Editing a nanobody against a Chloroflexota response regulatory domain

The target is a response regulatory domain-containing protein from Chloroflexota, or possibly one domain of it. The site is a mostly helical surface that mixes hydrophobic and polar side chains.

Target sequence: MRRLQILFVDNDANVHSRMQQALERDFAVQCVRSIHEAVSYLNAPVLPDILITEVMIGQENGLDLCRYVRGISTLRHLPIMLLTSRTALQDKVAGFSAGADDYVVKPFDPHHLTARIRLLSRIKRIERKASNNPGINA

Starting nanobody, 118 residues: QVQLVESGGGLVQPGGSLRLSCVDSRSLIDSYFVNWYRQAPGKERELVAALINETTAVYADSVKGRFTISRDNAKNTVYLQMRDLKPEDTAVYYCNLRSPGSRLPTPWGQGTQVTVSS

Predicted starting complex, target first:
């Protein structure tokens, strides 16, 4: 069974190093610095199992990436976690409205982040299965 | 099937400009995400620009500030305006759609050759 594949989007290379260290034991982590790179990955034949993105990616808005993913029917069930230092209620509301499934505030505890990733991935797989086969969902 | 035809390439000197066009023969532009790729000799095809909604374009770092992606829905045409061209921009350029119903972009067309030489 292959490891879950994470696409992580953040323009900060130090955060990439910390993310790799925190998650590489349990997951395959692909880090990118821009929405352009994320879109390139999402157009490839093999998709990630979960998208984790910052809200502010340099001058770019990570919520536009969330809306992009939700706007493509074959990607609309892709689990999305926001991982950001932004803590305002308004930012959280905007994140969920853009289609994020989870909102995690930096700094993060690696063990808790791993658990949240596994839970989110499991829940979204169950939701996808239920939407494709309503008889099971009864 | 969606068929996209690229045009507008050519030979230009460094610092020059070109506008590439991509025409959708099936008129399917209403909610599709549009991409421009390029492939230089001996290199893999790379995404250079994408429209990810009506108002937001994203670009490769190597072309940011010099290239502009846009579309004209009345003509079912997407454009890539290229300014301040450099020899490293030499490549075959392809346009491509990301369809809501498909995991993969549309099949590749023939592309249009851009050559920047002094």
């Amino acid at each position: 069974m292959r490891r879950l594949q994470i696409l992580f989007v953040d323009n900060d290379a130090n955060v990439h190093s910390r993310m790799q260290q925190a998650l590489e034991r349990d997951f395959a982590v692909q880090c990118v610095r821009s929405i352009h790179e994320a879109v390139s990955y999402l157009n490839a034949p093999v998709l990630p199992d979960i998208l984790i993105t910052e809200v502010m990616i340099g001058q770019e808005n990570g919520l536009d990436l969330c809306r992009y993913v939700r706007g493509i029917s074959t990607l609309r069930h892709l689990p999305i976690m926001l991982l950001t230092s932004r803590t305002a209620l308004q930012d959280k509301v905007a994140g969920f409205s853009a289609g994020a499934d989870d909102y995690v505030v930096k700094p993060f505890d690696p063990h808790h982040l791993t658990a949240r990733i596994r839970l989110l991935s499991r829940i979204k797989r169950i939701e996808r299965k239920a939407s494709n086969n309503p008889g099971i969902n009864a | 099937q969606v068929q996209l035809v690229e045009s507008g390439g050519g030979l230009v000197q460094p610092g020059g400009s070109l506008r590439l066009s991509c025409v959708d023969s099936r008129s399917l532009i209403d909610s599709y995400f549009v991409n421009w790729y390029r492939q230089a000799p001996g290199k893999e095809r790379e995404l250079v620009a994408a429209l990810i909604n009506e108002t937001t374009a994203v670009y490769a770092d190597s072309v940011k500030g010099r290239f502009t992606i846009s579309r004209d829905n009345a003509k079912n045409t997407v454009y890539l305006q290229m300014r301040d061209l450099k020899p490293e921009d030499t490549a075959v350029y392809y346009c491509n759609l990301r369809s809501p119903g498909s995991r993969l972009p549309t099949p590749w067309g023939q592309g249009t050759q851009v050559t920047v030489s002094s």

All structures and changes in binding described here are computed predictions, with nothing measured. Residues are numbered sequentially along each chain, without an antibody numbering scheme.

At the start, the binder's Phe33 rests against target Tyr68, Gly71 and Ile72, and its Ile52 against target Asp64 and Tyr68. Binder Leu47, Val58 and Ala60 gather around target His36, while CDR3 reaches target Ser73 and Thr74. Each variant edits the running best, initially this nanobody, and is compared with it.

How would you describe the impact of p.Ala50Val/p.Pro105Asn on binding? Strongly negative, the prediction says. Neither Ala50 in CDR2 nor Pro105 in CDR3 steadily touches the target, yet the variant has no reliable bound position. Contacts do not explain this, though a bulkier valine or the loss of a rigid proline might alter loop shape.

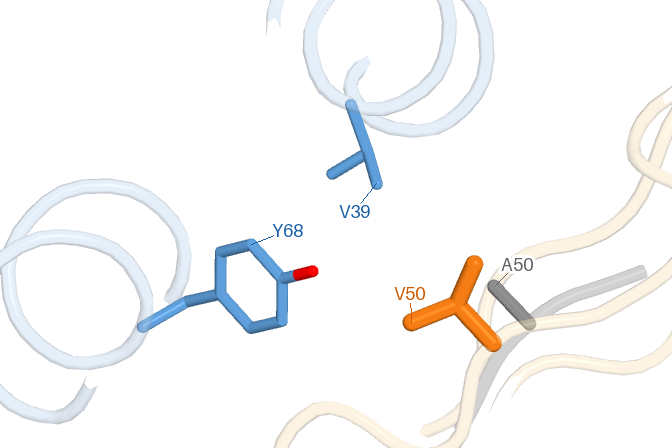
Binder edit p.Ala50Val near target Val39 and Tyr68, with the old side chain gray, the new one orange and target residues blue. Throughout, dashed lines are the polar contacts of just the one model drawn; the text follows the consensus of the predictions, so the two can differ.

What does p.Thr56Gln/p.Tyr59Leu do to the binder's affinity for the target? It lowers predicted affinity sharply. In CDR2, Thr56 only grazes target Asp64, and Tyr59 only grazes target His36. The variant cannot be placed with confidence, a larger loss than such faint contacts account for.

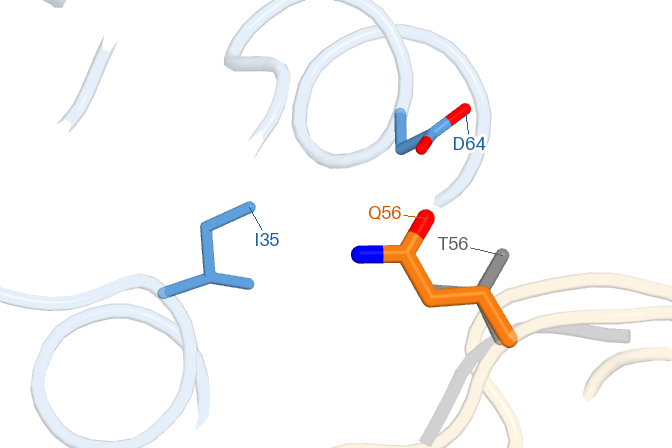
The p.Thr56Gln edit, with target Ile35 and Asp64.

Does p.Pro100Trp/p.Ser102Tyr affect how the binder binds the target? It seems to: modelled binding weakens greatly. In CDR3, the backbone of Pro100 hydrogen-bonds to target Ser73, while Ser102 has no lasting contact. No convincing complex emerges after the edits, perhaps because two large aromatic rings are hard to accommodate there.

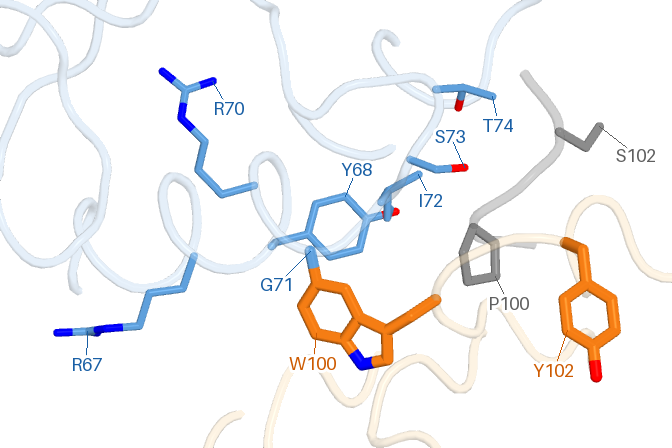
The p.Pro100Trp/p.Ser102Tyr edits, with target Tyr68, Ile72, Ser73 and Thr74.

What is the impact of p.Ile52Val/p.Tyr59Arg on binding? Very negative, by prediction, with no dependable docking. Valine shortens the CDR2 side chain that lies against target Asp64 and Tyr68, and arginine puts a charge where Tyr59 brushes target His36. Either edit could be responsible.

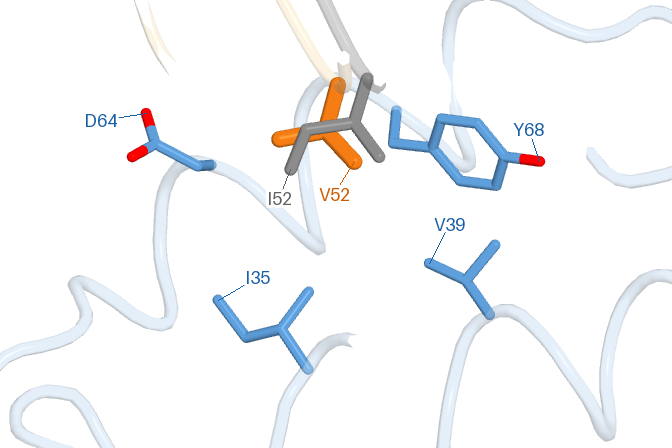
The p.Ile52Val edit, with target Ile35, Val39, Asp64 and Tyr68.

What does p.Ile52Val/p.Tyr59Phe do to affinity? Computed affinity falls steeply, and the placement is again uncertain. Phenylalanine keeps the ring beside target His36 and drops only a hydroxyl. Suspicion therefore falls on the shared valine, which may loosen packing against target Tyr68, although no variant tests it alone.

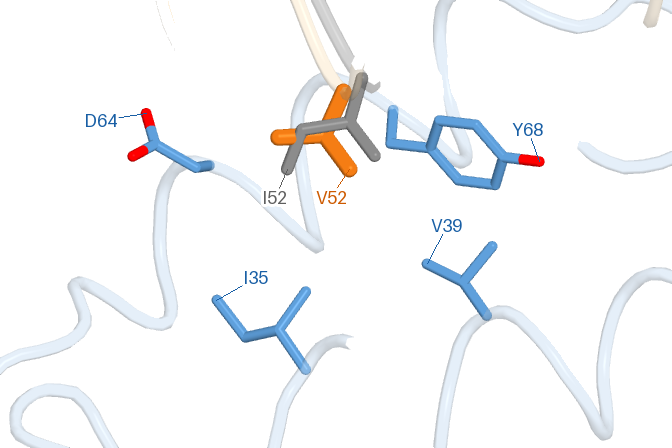
Target Ile35, Val39, Asp64 and Tyr68 around the p.Ile52Val edit.

Does p.Thr56Leu/p.Gly101Leu change binding? Apparently so: predicted binding is far weaker. Binder Thr56 skims target Asp64, and Gly101 in CDR3 skims target Ser73. The variant finds no clear seat on the target, possibly because leucines offer little to these polar neighbours. The starting nanobody remains the running best.

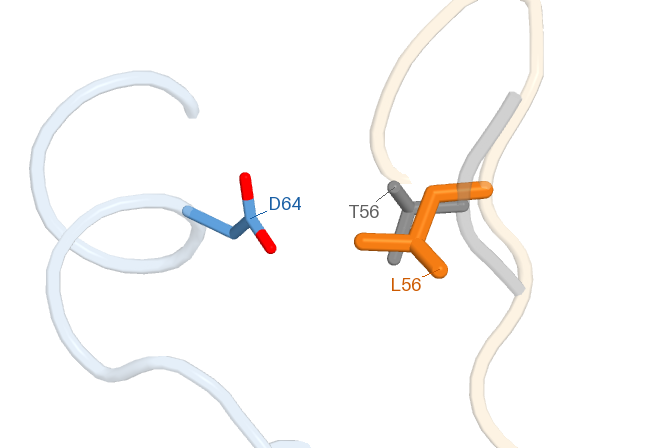
The p.Thr56Leu edit, with target Asp64.

How would you describe the effect of p.Pro100Arg/p.Arg103Asp? Positive for predicted binding, and both CDR3 edits are carried forward. Arg100 gives up proline's backbone hydrogen bond to target Ser73 and only brushes target Gly71, Ile72 and Ser73. Where Arg103 leans on target Thr74, Asp103 instead hydrogen-bonds to target Ser73. A short carboxylate plausibly suits this hydroxyl-bearing patch, but the gain belongs to the pair.

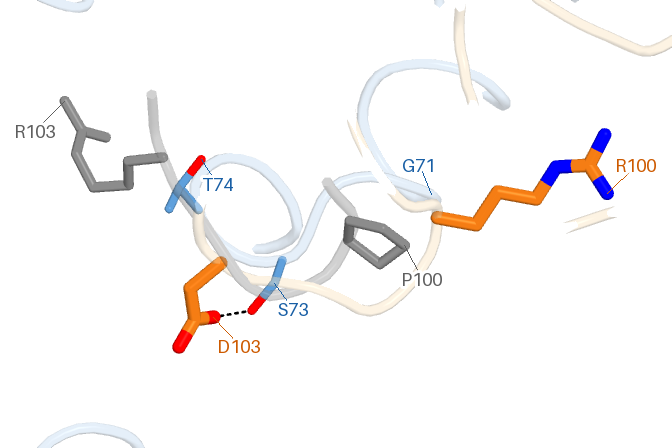
The p.Pro100Arg/p.Arg103Asp edits near target Gly71, Ser73 and Thr74, with the old binder laid onto the new pose.

What does p.Phe33Tyr/p.Thr56Lys do to affinity? It raises the expected affinity, and both edits join the running best. Tyr33 in CDR1 preserves the aromatic packing against target Tyr68, Gly71 and Ile72. Lys56 turns threonine's marginal contact with target Asp64 into a salt bridge. Its reach and positive charge are an appealing explanation, though the tyrosine may also contribute.

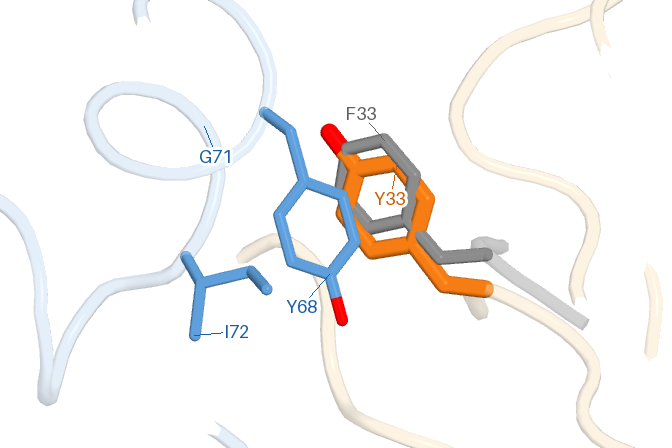
The p.Phe33Tyr edit, with target Tyr68, Gly71 and Ile72.

Does p.Arg98His/p.Ser102Gly affect binding? It seems to, with a large predicted loss and no trustworthy complex. In the running best, Arg98 in CDR3 hydrogen-bonds to the target's Leu42 backbone, Asn43 and Thr74, and lies against its Ile72. Histidine is probably too short to span these partners. Glycine may also loosen the loop where the Ser102 backbone now bonds to target Ser73.

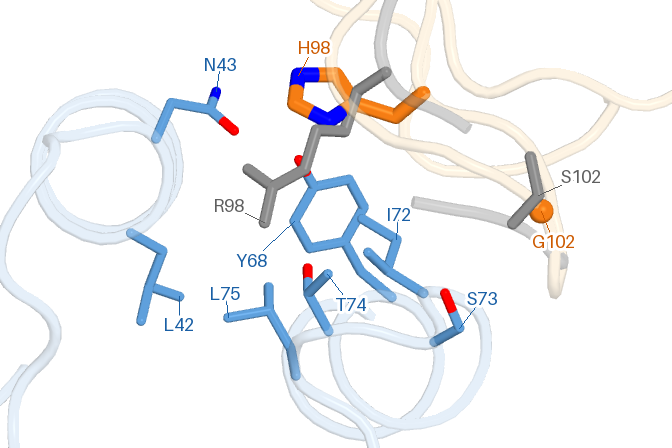
The p.Arg98His/p.Ser102Gly edits, with target Leu42, Asn43, Ile72, Ser73 and Thr74.

What impact does p.Arg98Leu/p.Arg100Asn have on binding? A heavily negative one in the prediction, which leaves the binder's position unresolved. Leucine is hydrophobic and cannot replace the side-chain hydrogen bonds from Arg98 to target Leu42, Asn43 and Thr74. Arg100 touches the target only lightly, so position 98 is the likelier cause, although both edits remove a positive charge.

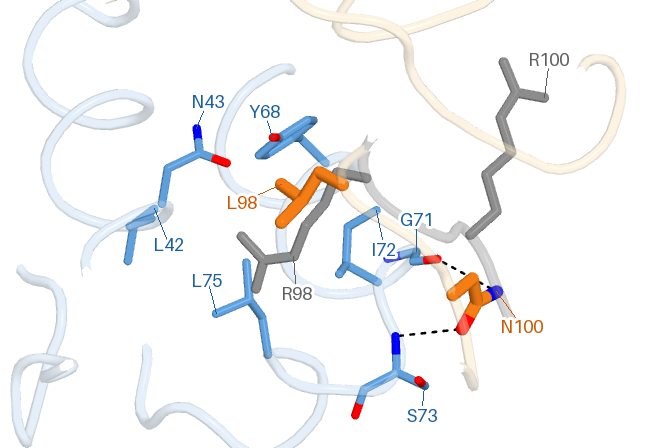
The p.Arg98Leu/p.Arg100Asn edits, with target Leu42, Asn43, Gly71, Ile72 and Ser73.

What happens to affinity with p.Ile52Met/p.Ser102Leu? It is predicted to drop a long way, with no credible docking. Flexible methionine replaces the branched isoleucine resting on target Tyr68, and leucine adds bulk where the Ser102 backbone bonds to target Ser73. Poorer packing, a crowded loop or both could be at work.

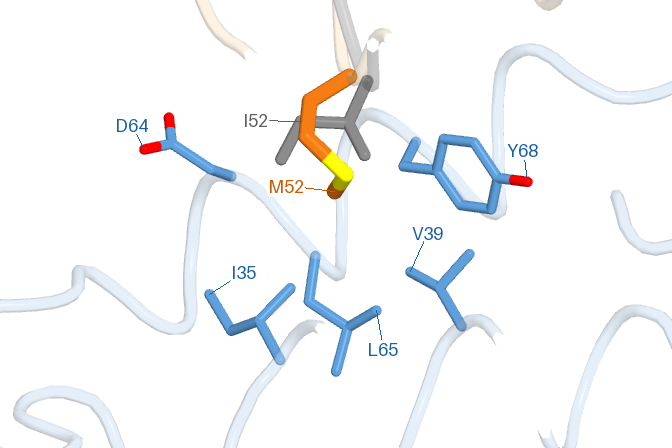
The p.Ile52Met edit, with target Ile35, Val39, Asp64, Leu65 and Tyr68.

Does p.Val58Arg/p.Asp103Tyr alter how the binder holds the target? It appears to: computed binding weakens severely, and no bound arrangement is convincing. Arginine brings a long, charged side chain to where Val58 in CDR2 fits against target Ile35 and His36. Tyrosine replaces the compact Asp103, which bonds to target Ser73 and touches target Thr74. Either spot may lack room.

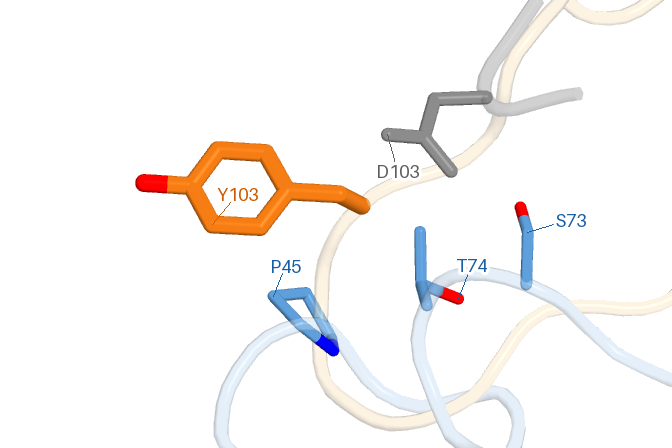
The p.Asp103Tyr edit near target Pro45, Ser73 and Thr74, with the variant laid onto the earlier design's pose.

How would you describe the impact of p.Ala57Gly/p.Gly101Tyr? Positive for modelled binding, making this variant the running best. Position 57 in CDR2 has no steady contact before or after, and Tyr101, like the glycine, only skims target Ser73. The new hydrogen bonds lie elsewhere: from the binder's Ala60 backbone to target His36, and between the backbones of binder Ser99 and target Ser73. The pair may act indirectly, by adjusting how the loops sit.

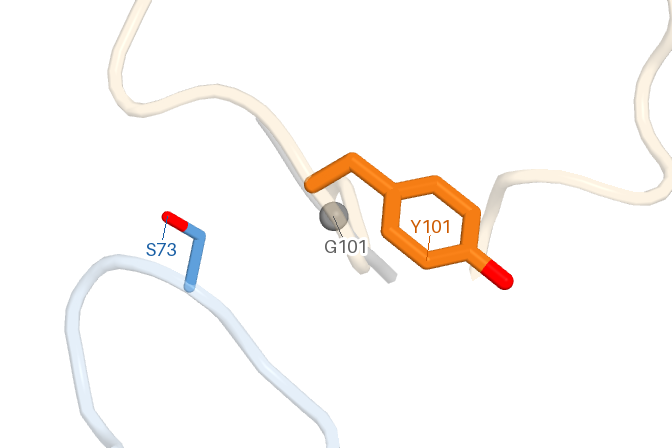
The p.Gly101Tyr edit, with target Ser73.

What does p.Arg98Asp/p.Asp103Gly do to affinity? It cuts predicted affinity drastically, leaving no reliable placement. Aspartate reverses the charge of Arg98 and lacks its reach toward target Leu42, Asn43, Ile72 and Thr74. Glycine removes the side chain that meets target Ser73 and Thr74. Both losses plausibly matter.

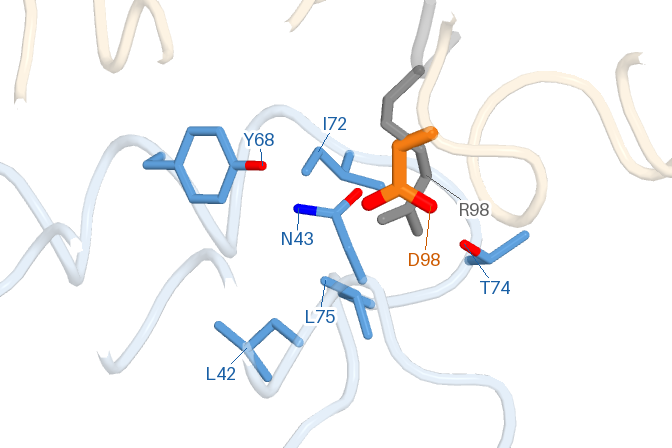
The p.Arg98Asp edit, with target Leu42, Asn43, Ile72 and Thr74.

Does p.Tyr59Asn/p.Asp103Ser affect binding? It seems to: predicted binding weakens, so the running best stands. Asn59 grazes target His36 as tyrosine does, but Ser103 loses aspartate's hydrogen bond to target Ser73 and scarcely reaches target Thr74. Hydrogen bonds gained from binder Asn35 to target Asn43, and from the binder's Ser102 backbone to target Ser73, apparently do not compensate. This suggests that Asp103 matters, without excluding a role for Tyr59.

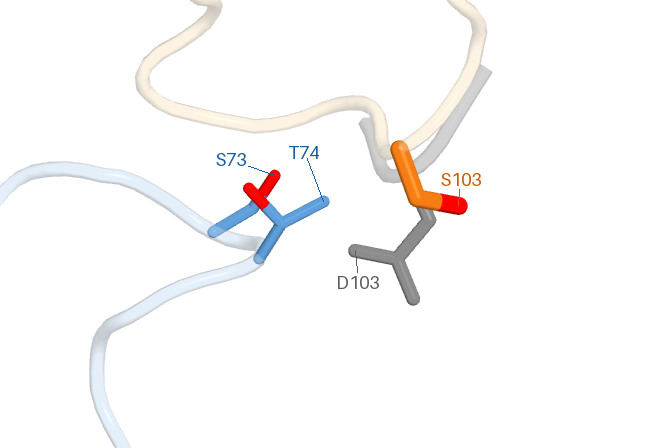
The p.Asp103Ser edit, with target Ser73 and Thr74.

Which design is best overall? The one carrying p.Phe33Tyr/p.Thr56Lys/p.Ala57Gly/p.Pro100Arg/p.Gly101Tyr/p.Arg103Asp. It is predicted to bind far better than the start, with a confidently modelled interface.

Final sequence: QVQLVESGGGLVQPGGSLRLSCVDSRSLIDSYYVNWYRQAPGKERELVAALINETKGVYADSVKGRFTISRDNAKNTVYLQMRDLKPEDTAVYYCNLRSRYSDLPTPWGQGTQVTVSS

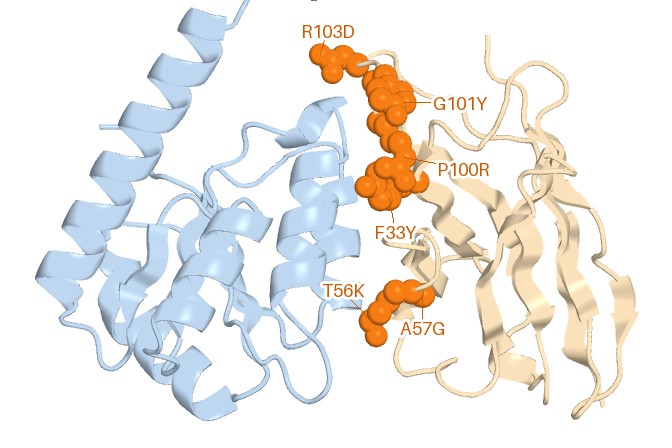
The whole final complex, with the target pale blue, the binder pale orange and side chains that differ from the start as orange spheres.

What does this target want from a binder? The predictions favor close hydrophobic packing beside a polar network. The packing comes from an aromatic ring at binder position 33 over target Tyr68, Gly71 and Ile72, and a branched isoleucine at 52 against target Tyr68. Binder Leu47, Val58 and Ala60 cover the helix around target His36. Lysine at 56, able to pair with target Asp64, belongs to a favored pair of edits.

For the polar network, the predictions favor a long hydrogen-bond donor, binder Arg98, reaching target Leu42, Asn43 and Thr74, and a short acceptor, binder Asp103, at target Ser73. The backbones of binder Ser99 and Arg100 add bonds to target Ser73 and Arg76, respectively.

They disfavor variants that replace binder Arg98, Ile52, Val58 or Asp103, and also those that change Tyr59 or Ser102, so modest contact does not make a position safe to edit. Because every edit comes paired with another, each single-position preference remains an inference.